# Nanobody mutations at a helical surface of EspC

An arginine, with its long, positively charged side chain, stands out amid the largely acidic helical site examined here. The target is the excreted virulence factor EspC from Streptoalloteichus, and the binder is a nanobody. All structures and binding effects described below come from computational prediction, and none has been measured in the laboratory.

Target sequence: MSGFEMSPEHLGRAIGDIDSAVARLEEAQRTLDGAKGDPSAFGVSDEGAALGGKWNTVVEARQREVAEEIAALRDLQVGLDDALREYEAAERENRAAADAVSGGAR

Starting nanobody: EVQLVESGGGLVQPGGSLRLSCAASGRTRYIQSMAWFRQAPGQEREFVAGISWSDGSTLYADSVRGRFTNSRDNSKNTLYLQMNSLRAEDTAVYYCAASYSGVYDLLYNEVYYIYWGQGTLVTVSS

Backbone model:
């Protein structure tokens, strides 16, 4: 039973999965932004205005958390992209060396 | 771990112009948006202009629309703010901010941005 390997295909897939996760988190950001409202919509009483203010504070805290999660995912993605670029550079070097040997042996 | 460094602030007369720069360094590869905010003494920090990296779309605060132009240099990871027709009300510390998300409709909201510069002072006075 083969286990997980860090191949170019696996790295590319992981990078794509992070893109998808970020897109879903961006949808959540838009939903959270739309959930904020005018505090006066909770009524004209002091209690209604205070509730509206507390609601928006909670929503903004959630928005900050989502922004931090996106940043963490993008940080991970940078590392995966660096690994993929390093692999591709090594492959180009190996292919060039093989071509030089084949061309010279002809 | 992105670092942002603003420059170009200074003293200018009303009606004058300044160009601010924000150079991004560090893990910048996936920056998807950048913006300018400003804070005048005794006031809350406010949005000035934001740009989405993916398509260059720019959002402006109403108070600066038509006078300020946001632009970028992708080769240097640098954001510029060209400020024309400056007024006393534009006096503030200007901050550069960056995000790994590029949602256009959220460019105005400071909670969206994770990385911030130290600020550069712009004074508009005769």
């Amino acid at each position: 039973m083969s286990g997980f390997e860090m191949s170019p295909e696996h790295l590319g897939r992981a990078i794509g999965d992070i893109d998808s996760a970020v897109a879903r988190l961006e949808e959540a950001q838009r939903t959270l932004d739309g959930a904020k409202g005018d505090p006066s919509a909770f009524g004209v009483s002091d209690e209604g205005a205070a509730l509206g203010g507390k609601w928006n504070t909670v929503v903004e805290a959630r928005q900050r958390e989502v922004a931090e999660e996106i940043a963490a995912l993008r940080d991970l993605q940078v590392g995966l992209d660096d690994a993929l670029r390093e692999y591709e550079a090594a492959e180009r070097e190996n292919r060039a060396a093989a071509d030089a040997v084949s061309g010279g042996a002809r | 771990e992105v670092q942002l460094v603003e420059s170009g602030g200074g003293l200018v007369q009303p009606g004058g112009s300044l160009r601010l720069s924000c150079a991004a360094s560090g893990r910048t590869r996936y920056i998807q948006s950048m913006a300018w905010f400003r804070q005048a003494p005794g006031q809350e920090r406010e949005f000035v202009a934001g740009i989405s990296w993916s398509d260059g779309s720019t959002l402006y605060a109403d108070s600066v629309r038509g006078r300020f132009t946001n632009s970028r240099d992708n080769s240097k990871n640098t954001l510029y703010l060209q400020m024309n027709s400056l007024r006393a009300e534009d006096t503030a510390v200007y901050y550069c901010a960056a995000s790994y998300s590029g949602v256009y409709d959220l460019l105005y909201n400071e909670v969206y941005y994770i990385y911030w510069g130290q600020g550069t002072l712009v004074t508009v006075s005769s």

Numbering runs sequentially along each chain, not by an antibody scheme. The binder's CDR1 loop lies against the target from Arg74 to Arg85, while CDR3 spans Glu26 to Asp33 and Gln63 to Arg74. Each candidate is made from, and compared with, the best design so far, called the template. Mutated residues always belong to the binder, and their contact partners to the target.

## 1. Tyr100→Leu + Ile114→Leu

In CDR3, Tyr100 rests against Ala71 and Arg74, and Ile114 against Ala67, Glu68 and Ala71. Predicted affinity is essentially unchanged, so the template stays. Leu100 keeps the tyrosine's partners, while Leu114 loses only Ala71. An aromatic ring therefore seems unnecessary at position 100.

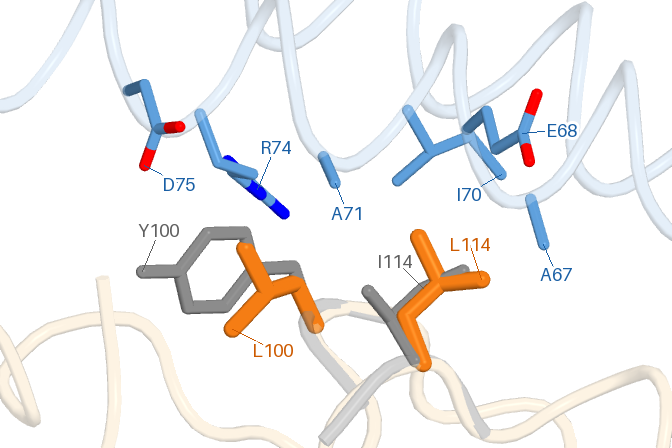
Tyr100→Leu + Ile114→Leu near target Ala67, Ala71 and Arg74, with old side chains gray, new ones orange and target residues blue. In every panel, a dashed line is a polar contact in that particular model; the description keeps to bonds found in a majority of the models.

## 2. Leu106→Glu + Tyr108→Lys + Ile114→Met

Leu106 lies against Gln29, Arg30 and Asp33, Tyr108 hydrogen-bonds to Asp33, and Ile114 covers the patch around Ala67. The candidate ranks lower and is dropped. It has no reliable modelled placement. Glutamate beside Asp33 could be repelled, but the three effects cannot be separated.

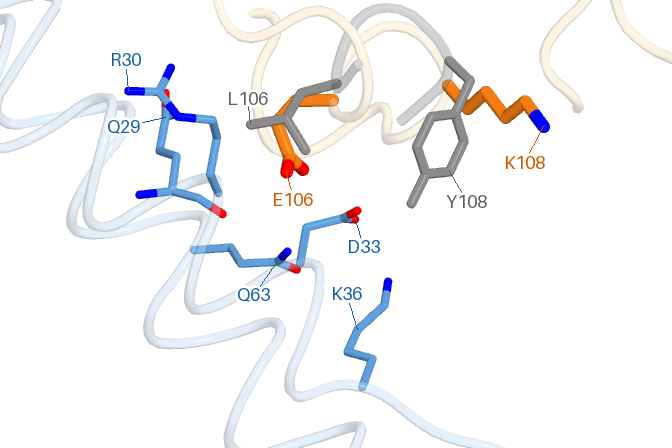
Leu106→Glu + Tyr108→Lys with target Gln29, Arg30 and Asp33.

## 3. Tyr30→Thr

Tyr30, in CDR1, reaches across Arg74, Gln77 and Val78. The predicted effect is neutral, and the mutation is not kept. Threonine touches only Val78, while the binder's Gln32 moves against Arg74, perhaps compensating for the missing ring.

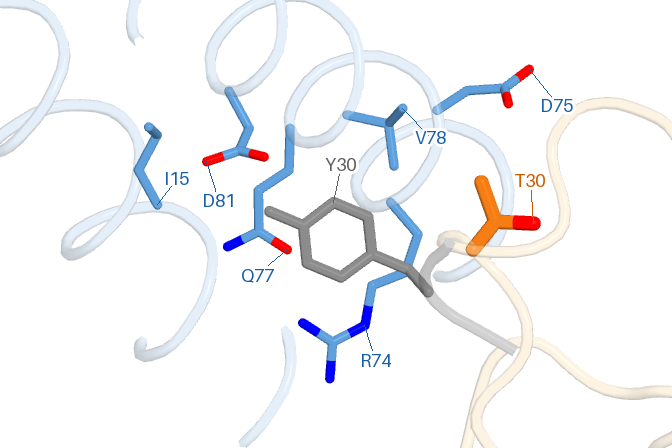
Tyr30→Thr with target Arg74, Gln77 and Val78.

## 4. Arg29→Ser + Asp105→Ser + Ile114→Ala

Arg29 forms salt bridges with Asp81 and Asp82, despite lying against the like-charged Arg85. Asp105 has no stable partner, and Ile114 sits on Ala67, Glu68 and Ala71. Predicted affinity decreases sharply, and the candidate is discarded. The model cannot place it with confidence, plausibly because charge pairing and nonpolar contact are removed together.

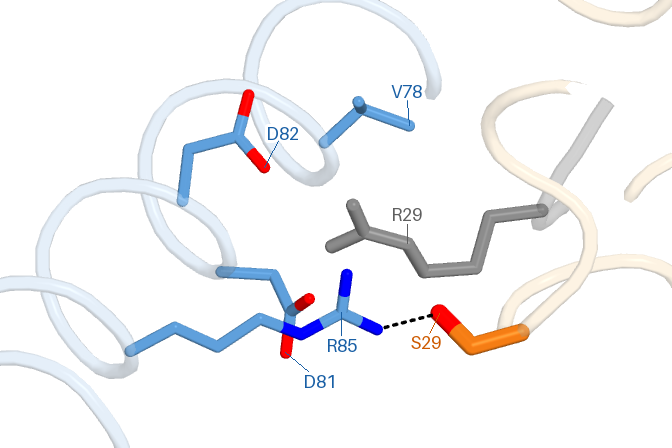
Arg29→Ser with target Asp81, Asp82 and Arg85.

## 5. Tyr115→Phe

Tyr115, at the end of CDR3, only grazes Ala71. The candidate ranks level with the template, which is retained. Phenylalanine makes no lasting target contact, suggesting that the hydroxyl matters little at this peripheral position.

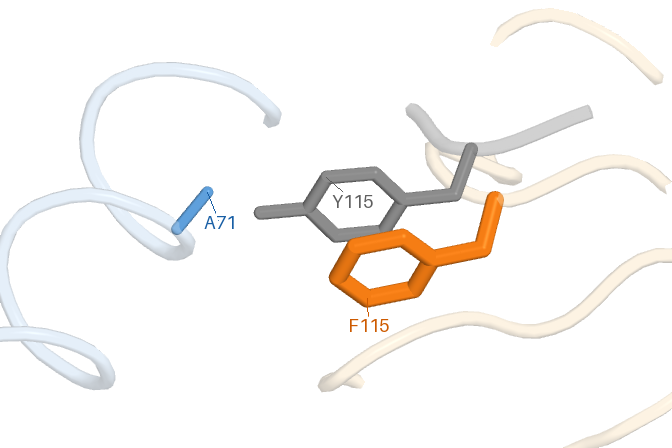
Tyr115→Phe beside target Ala71.

## 6. Tyr112→Val

Tyr112, in CDR3, makes marginal contact with Ala67. The mutation is predicted to boost binding and enters the template. Valine settles against Gln29 on the other helix, while the binder's Ser101 loses Ile70 and its Arg27 loses a hydrogen bond to the Asp75 backbone. A smaller side chain may let the loop sit more comfortably, though the contacts alone do not establish this.

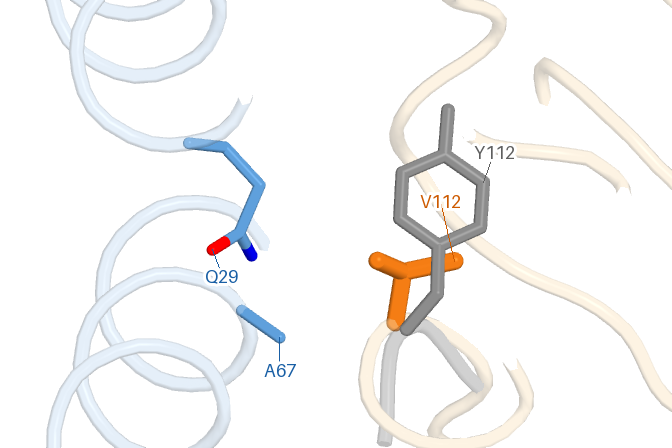
Tyr112→Val with target Gln29 and Ala67.

## 7. Arg27→Gly + Tyr100→Ile + Leu106→Phe

In the new template, Arg27 of CDR1 forms a salt bridge with Asp75. Tyr100 contacts Ala71 and Arg74, and Leu106 contacts Gln29 and Asp33. The predicted effect is strongly negative, and nothing is carried forward. No dependable binding geometry emerges. Glycine cannot supply the salt bridge, but either CDR3 mutation could also contribute.

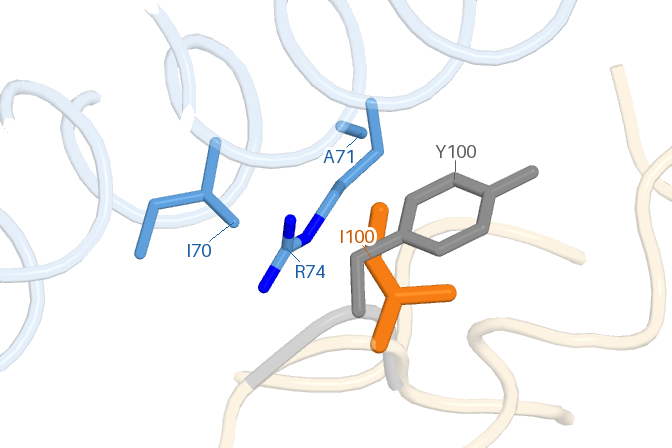
Tyr100→Ile with target Ile70, Ala71 and Arg74.

## 8. Arg27→Gly + Arg29→Tyr + Asn109→Asp

The two arginines pair with Asp75, Asp81 and Asp82, and Asn109 hydrogen-bonds to Asp33. This candidate ranks far lower and is set aside. Its position on the target is unresolved. Removing two positive charges and adding a negative one probably suits these acidic patches poorly.

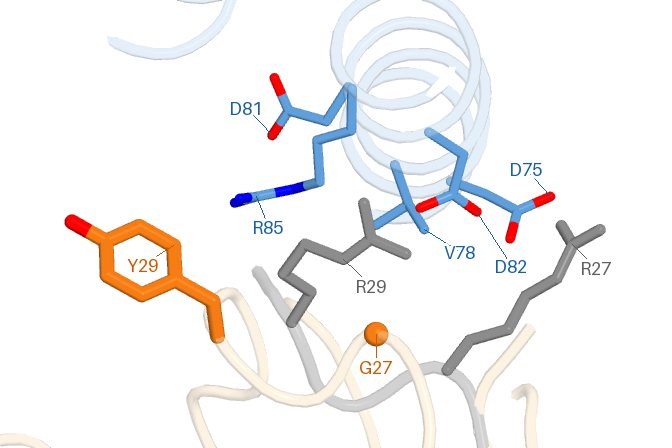
Arg27→Gly + Arg29→Tyr with target Asp75, Asp81 and Asp82.

## 9. Tyr100→Met + Ser101→Tyr + Tyr108→His

Tyr100 lies on Ala71 and Arg74, while Ser101 and Tyr108 hydrogen-bond to Glu26 and Asp33, respectively. The combination is predicted to diminish binding greatly, leaving the template in place. Without a trustworthy model of the complex, the cause is uncertain. Tyrosine may be too large for the serine's position, and histidine may not reach Asp33.

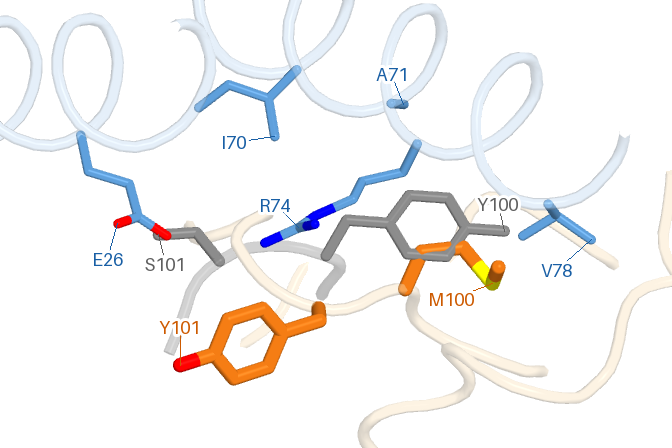
Tyr100→Met + Ser101→Tyr with target Glu26, Ile70, Ala71 and Arg74.

## 10. Tyr30→Asp + Tyr100→Ile

Both tyrosines touch Arg74, with Tyr30 also covering Gln77 and Val78, and Tyr100 covering Ala71. Predicted affinity decreases steeply, and the pair is rejected. The candidate does not dock convincingly. Since threonine is tolerated at position 30, charge next to Val78 is a likelier problem than lost bulk. Ile100, also present in candidate 7, remains a suspect too.

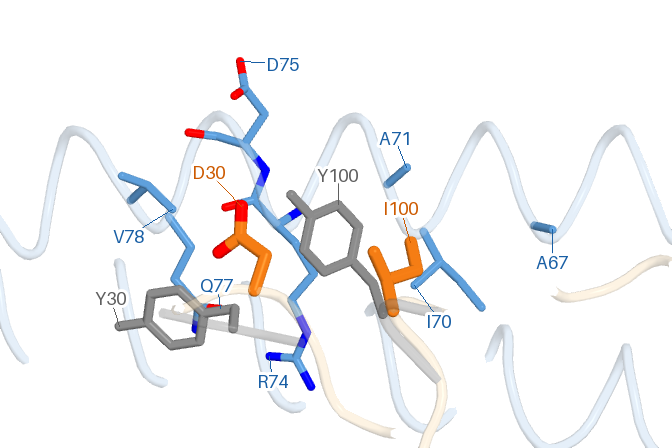
Tyr30→Asp + Tyr100→Ile laid onto the template's pose, near target Ala71, Arg74 and Val78.

## 11. Tyr30→Val + Tyr100→Asn + Val111→Ala

The same tyrosines around Arg74 change together with Val111, which rests on Glu60, Gln63 and Arg64. Predicted affinity increases, and this candidate becomes the template. Val30 keeps a nonpolar contact with Val78. Asn100 preserves the tyrosine's contacts and adds a hydrogen bond to the Ala71 backbone, while Ala111 only brushes the target. The binder's Arg29 also gains Val78, and its Ser101 regains Ile70. Smaller side chains may allow a closer fit, but no single mutation can be credited.

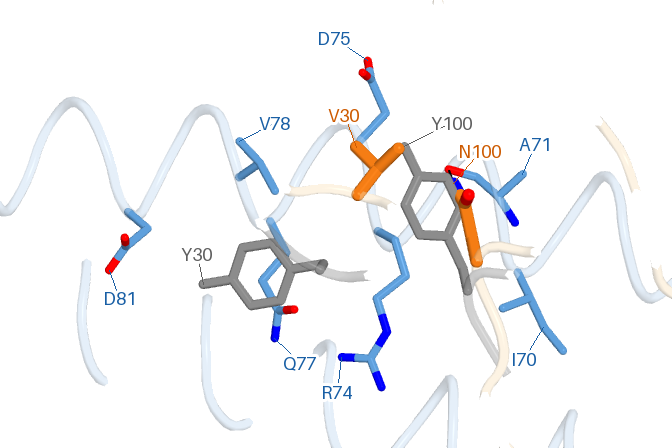
Tyr30→Val + Tyr100→Asn with target Ala71, Arg74 and Val78.

## 12. Arg27→Ile + Ser101→Val

Arg27 now pairs with Asp75 and leans on Val78, while Ser101 hydrogen-bonds to Glu26 and touches Ile70. The candidate ranks much lower and is not adopted. Its binding mode is uncertain. Both replacements are nonpolar, so each would deprive a target carboxylate of its partner.

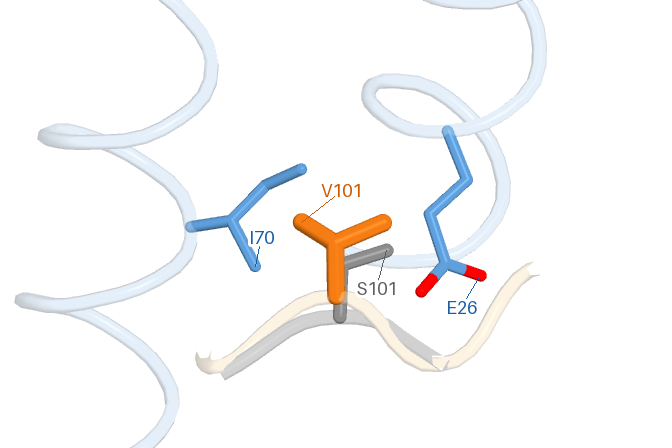
Ser101→Val laid onto the template's pose, beside target Glu26 and Ile70.

## 13. Gln32→Tyr + Leu106→Ile

Gln32, in CDR1, only skims Arg74, and Leu106 lies against Gln29, Arg30 and Asp33. The predicted effect is positive, and both mutations join the template. Tyr32 rests on Arg74, which the binder's Val30 now also reaches, while Ile106 retains Gln29 and Asp33. The gain comes even though binder Asn100 loses its hydrogen bond to Ala71. An aromatic ring is a good partner for arginine and may explain the result, although Ile106 could contribute.

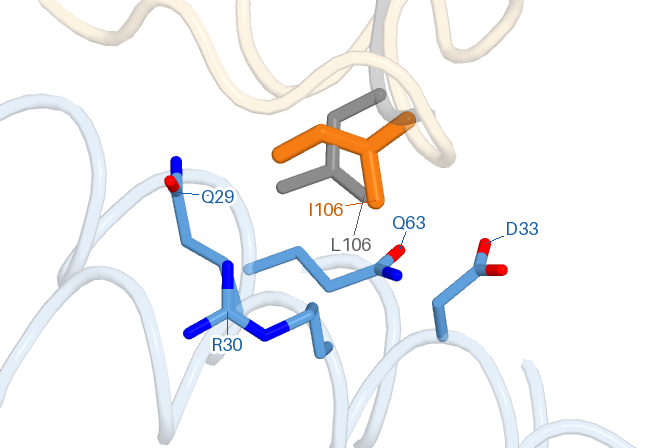
Leu106→Ile with target Gln29, Arg30 and Asp33.

## 14. Tyr32→Asn

Tyr32 sits against Arg74. Its replacement is predicted to diminish binding, so tyrosine stays. Asparagine, like the original glutamine, scarcely reaches the arginine. This single mutation supports the inference that the ring's broad contact is useful here.

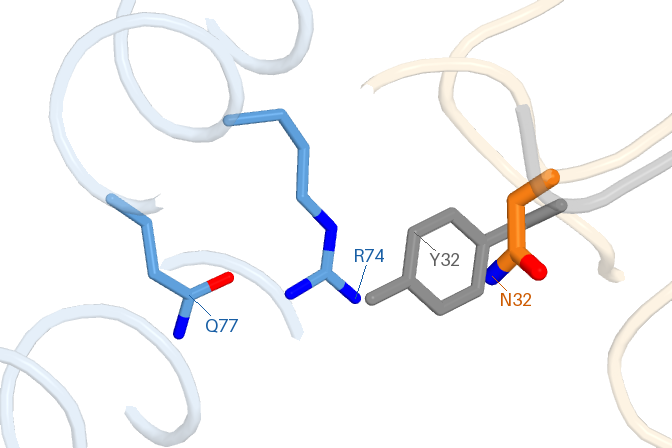
Tyr32→Asn with target Arg74 and Gln77.

## 15. Tyr32→Pro + Ser101→Ala + Val103→Asp

Tyr32 contacts Arg74, Ser101 hydrogen-bonds to Glu26 and Gln29, and Val103 lies against Glu26 and Arg30. Predicted affinity decreases substantially, and the template is kept. Pro32 has no steady partner, and Ala101 lacks the hydroxyl for the hydrogen bonds. Asp103 gains a salt bridge with Arg30 but loses contact with the like-charged Glu26. The new charge pair apparently cannot offset these losses.

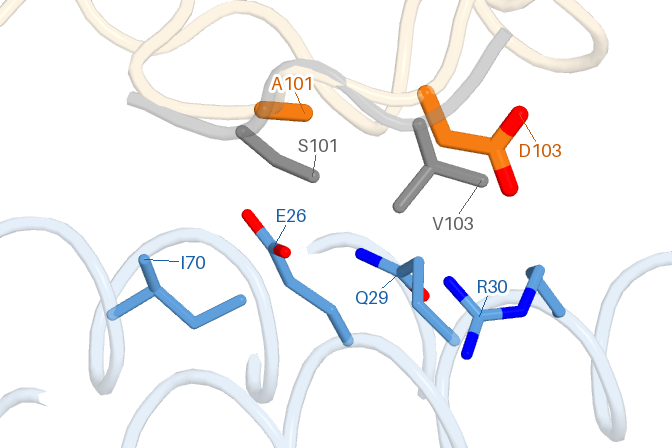
Ser101→Ala + Val103→Asp with target Glu26, Gln29 and Arg30.

## 16. Asn100→Thr

Asn100 touches Ile70, Ala71 and Arg74, and its backbone hydrogen-bonds to Arg74. Predicted affinity holds steady, and asparagine is retained. Threonine stays against Ala71 and Arg74 and hydrogen-bonds to the Ala71 backbone, so the two small polar residues appear interchangeable.

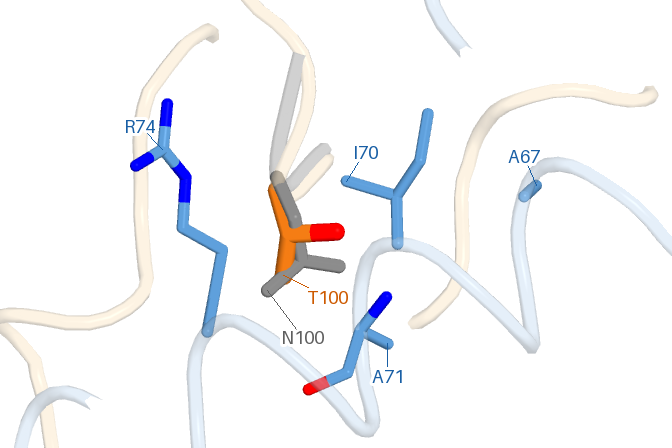
Asn100→Thr with target Ile70, Ala71 and Arg74.

## What the predictions favor

The best design is candidate 13, which carries Tyr30→Val + Gln32→Tyr + Tyr100→Asn + Leu106→Ile + Val111→Ala + Tyr112→Val. It ranks far higher than the starting nanobody, and its interface is modelled with moderate confidence.

Final nanobody: EVQLVESGGGLVQPGGSLRLSCAASGRTRVIYSMAWFRQAPGQEREFVAGISWSDGSTLYADSVRGRFTNSRDNSKNTLYLQMNSLRAEDTAVYYCAASNSGVYDILYNEAVYIYWGQGTLVTVSS

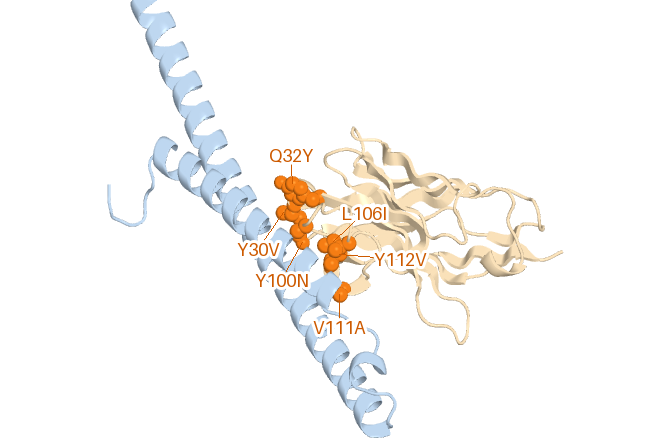
The whole final complex, with the target pale blue, the binder pale orange and side chains that differ from the start as orange spheres.

The predictions favor a binder that meets the target's carboxylates with positive charges and hydrogen-bond donors. Binder Arg27 and Arg29 pair with target Asp75, Asp81 and Asp82, binder Ser101 with target Glu26, and binder Tyr108 and Asn109 with target Asp33. Every candidate altering these binder residues ranks lower, though always with several mutations at once.

Around target Arg74 and Val78, the favored arrangement is an aromatic ring at binder position 32, a small uncharged residue at 30 and asparagine or threonine at 100. Aliphatic side chains at binder positions 103, 106 and 114 cover the helix surfaces, and valine is preferred to tyrosine at 112.

The predictions argue against removing the CDR1 arginines, the serine hydroxyl at 101 or the ring at 32. Acidic residues at binder positions 30, 103, 106 and 109, and isoleucine at 100, also warrant caution, as they appear only in lower-ranking combinations.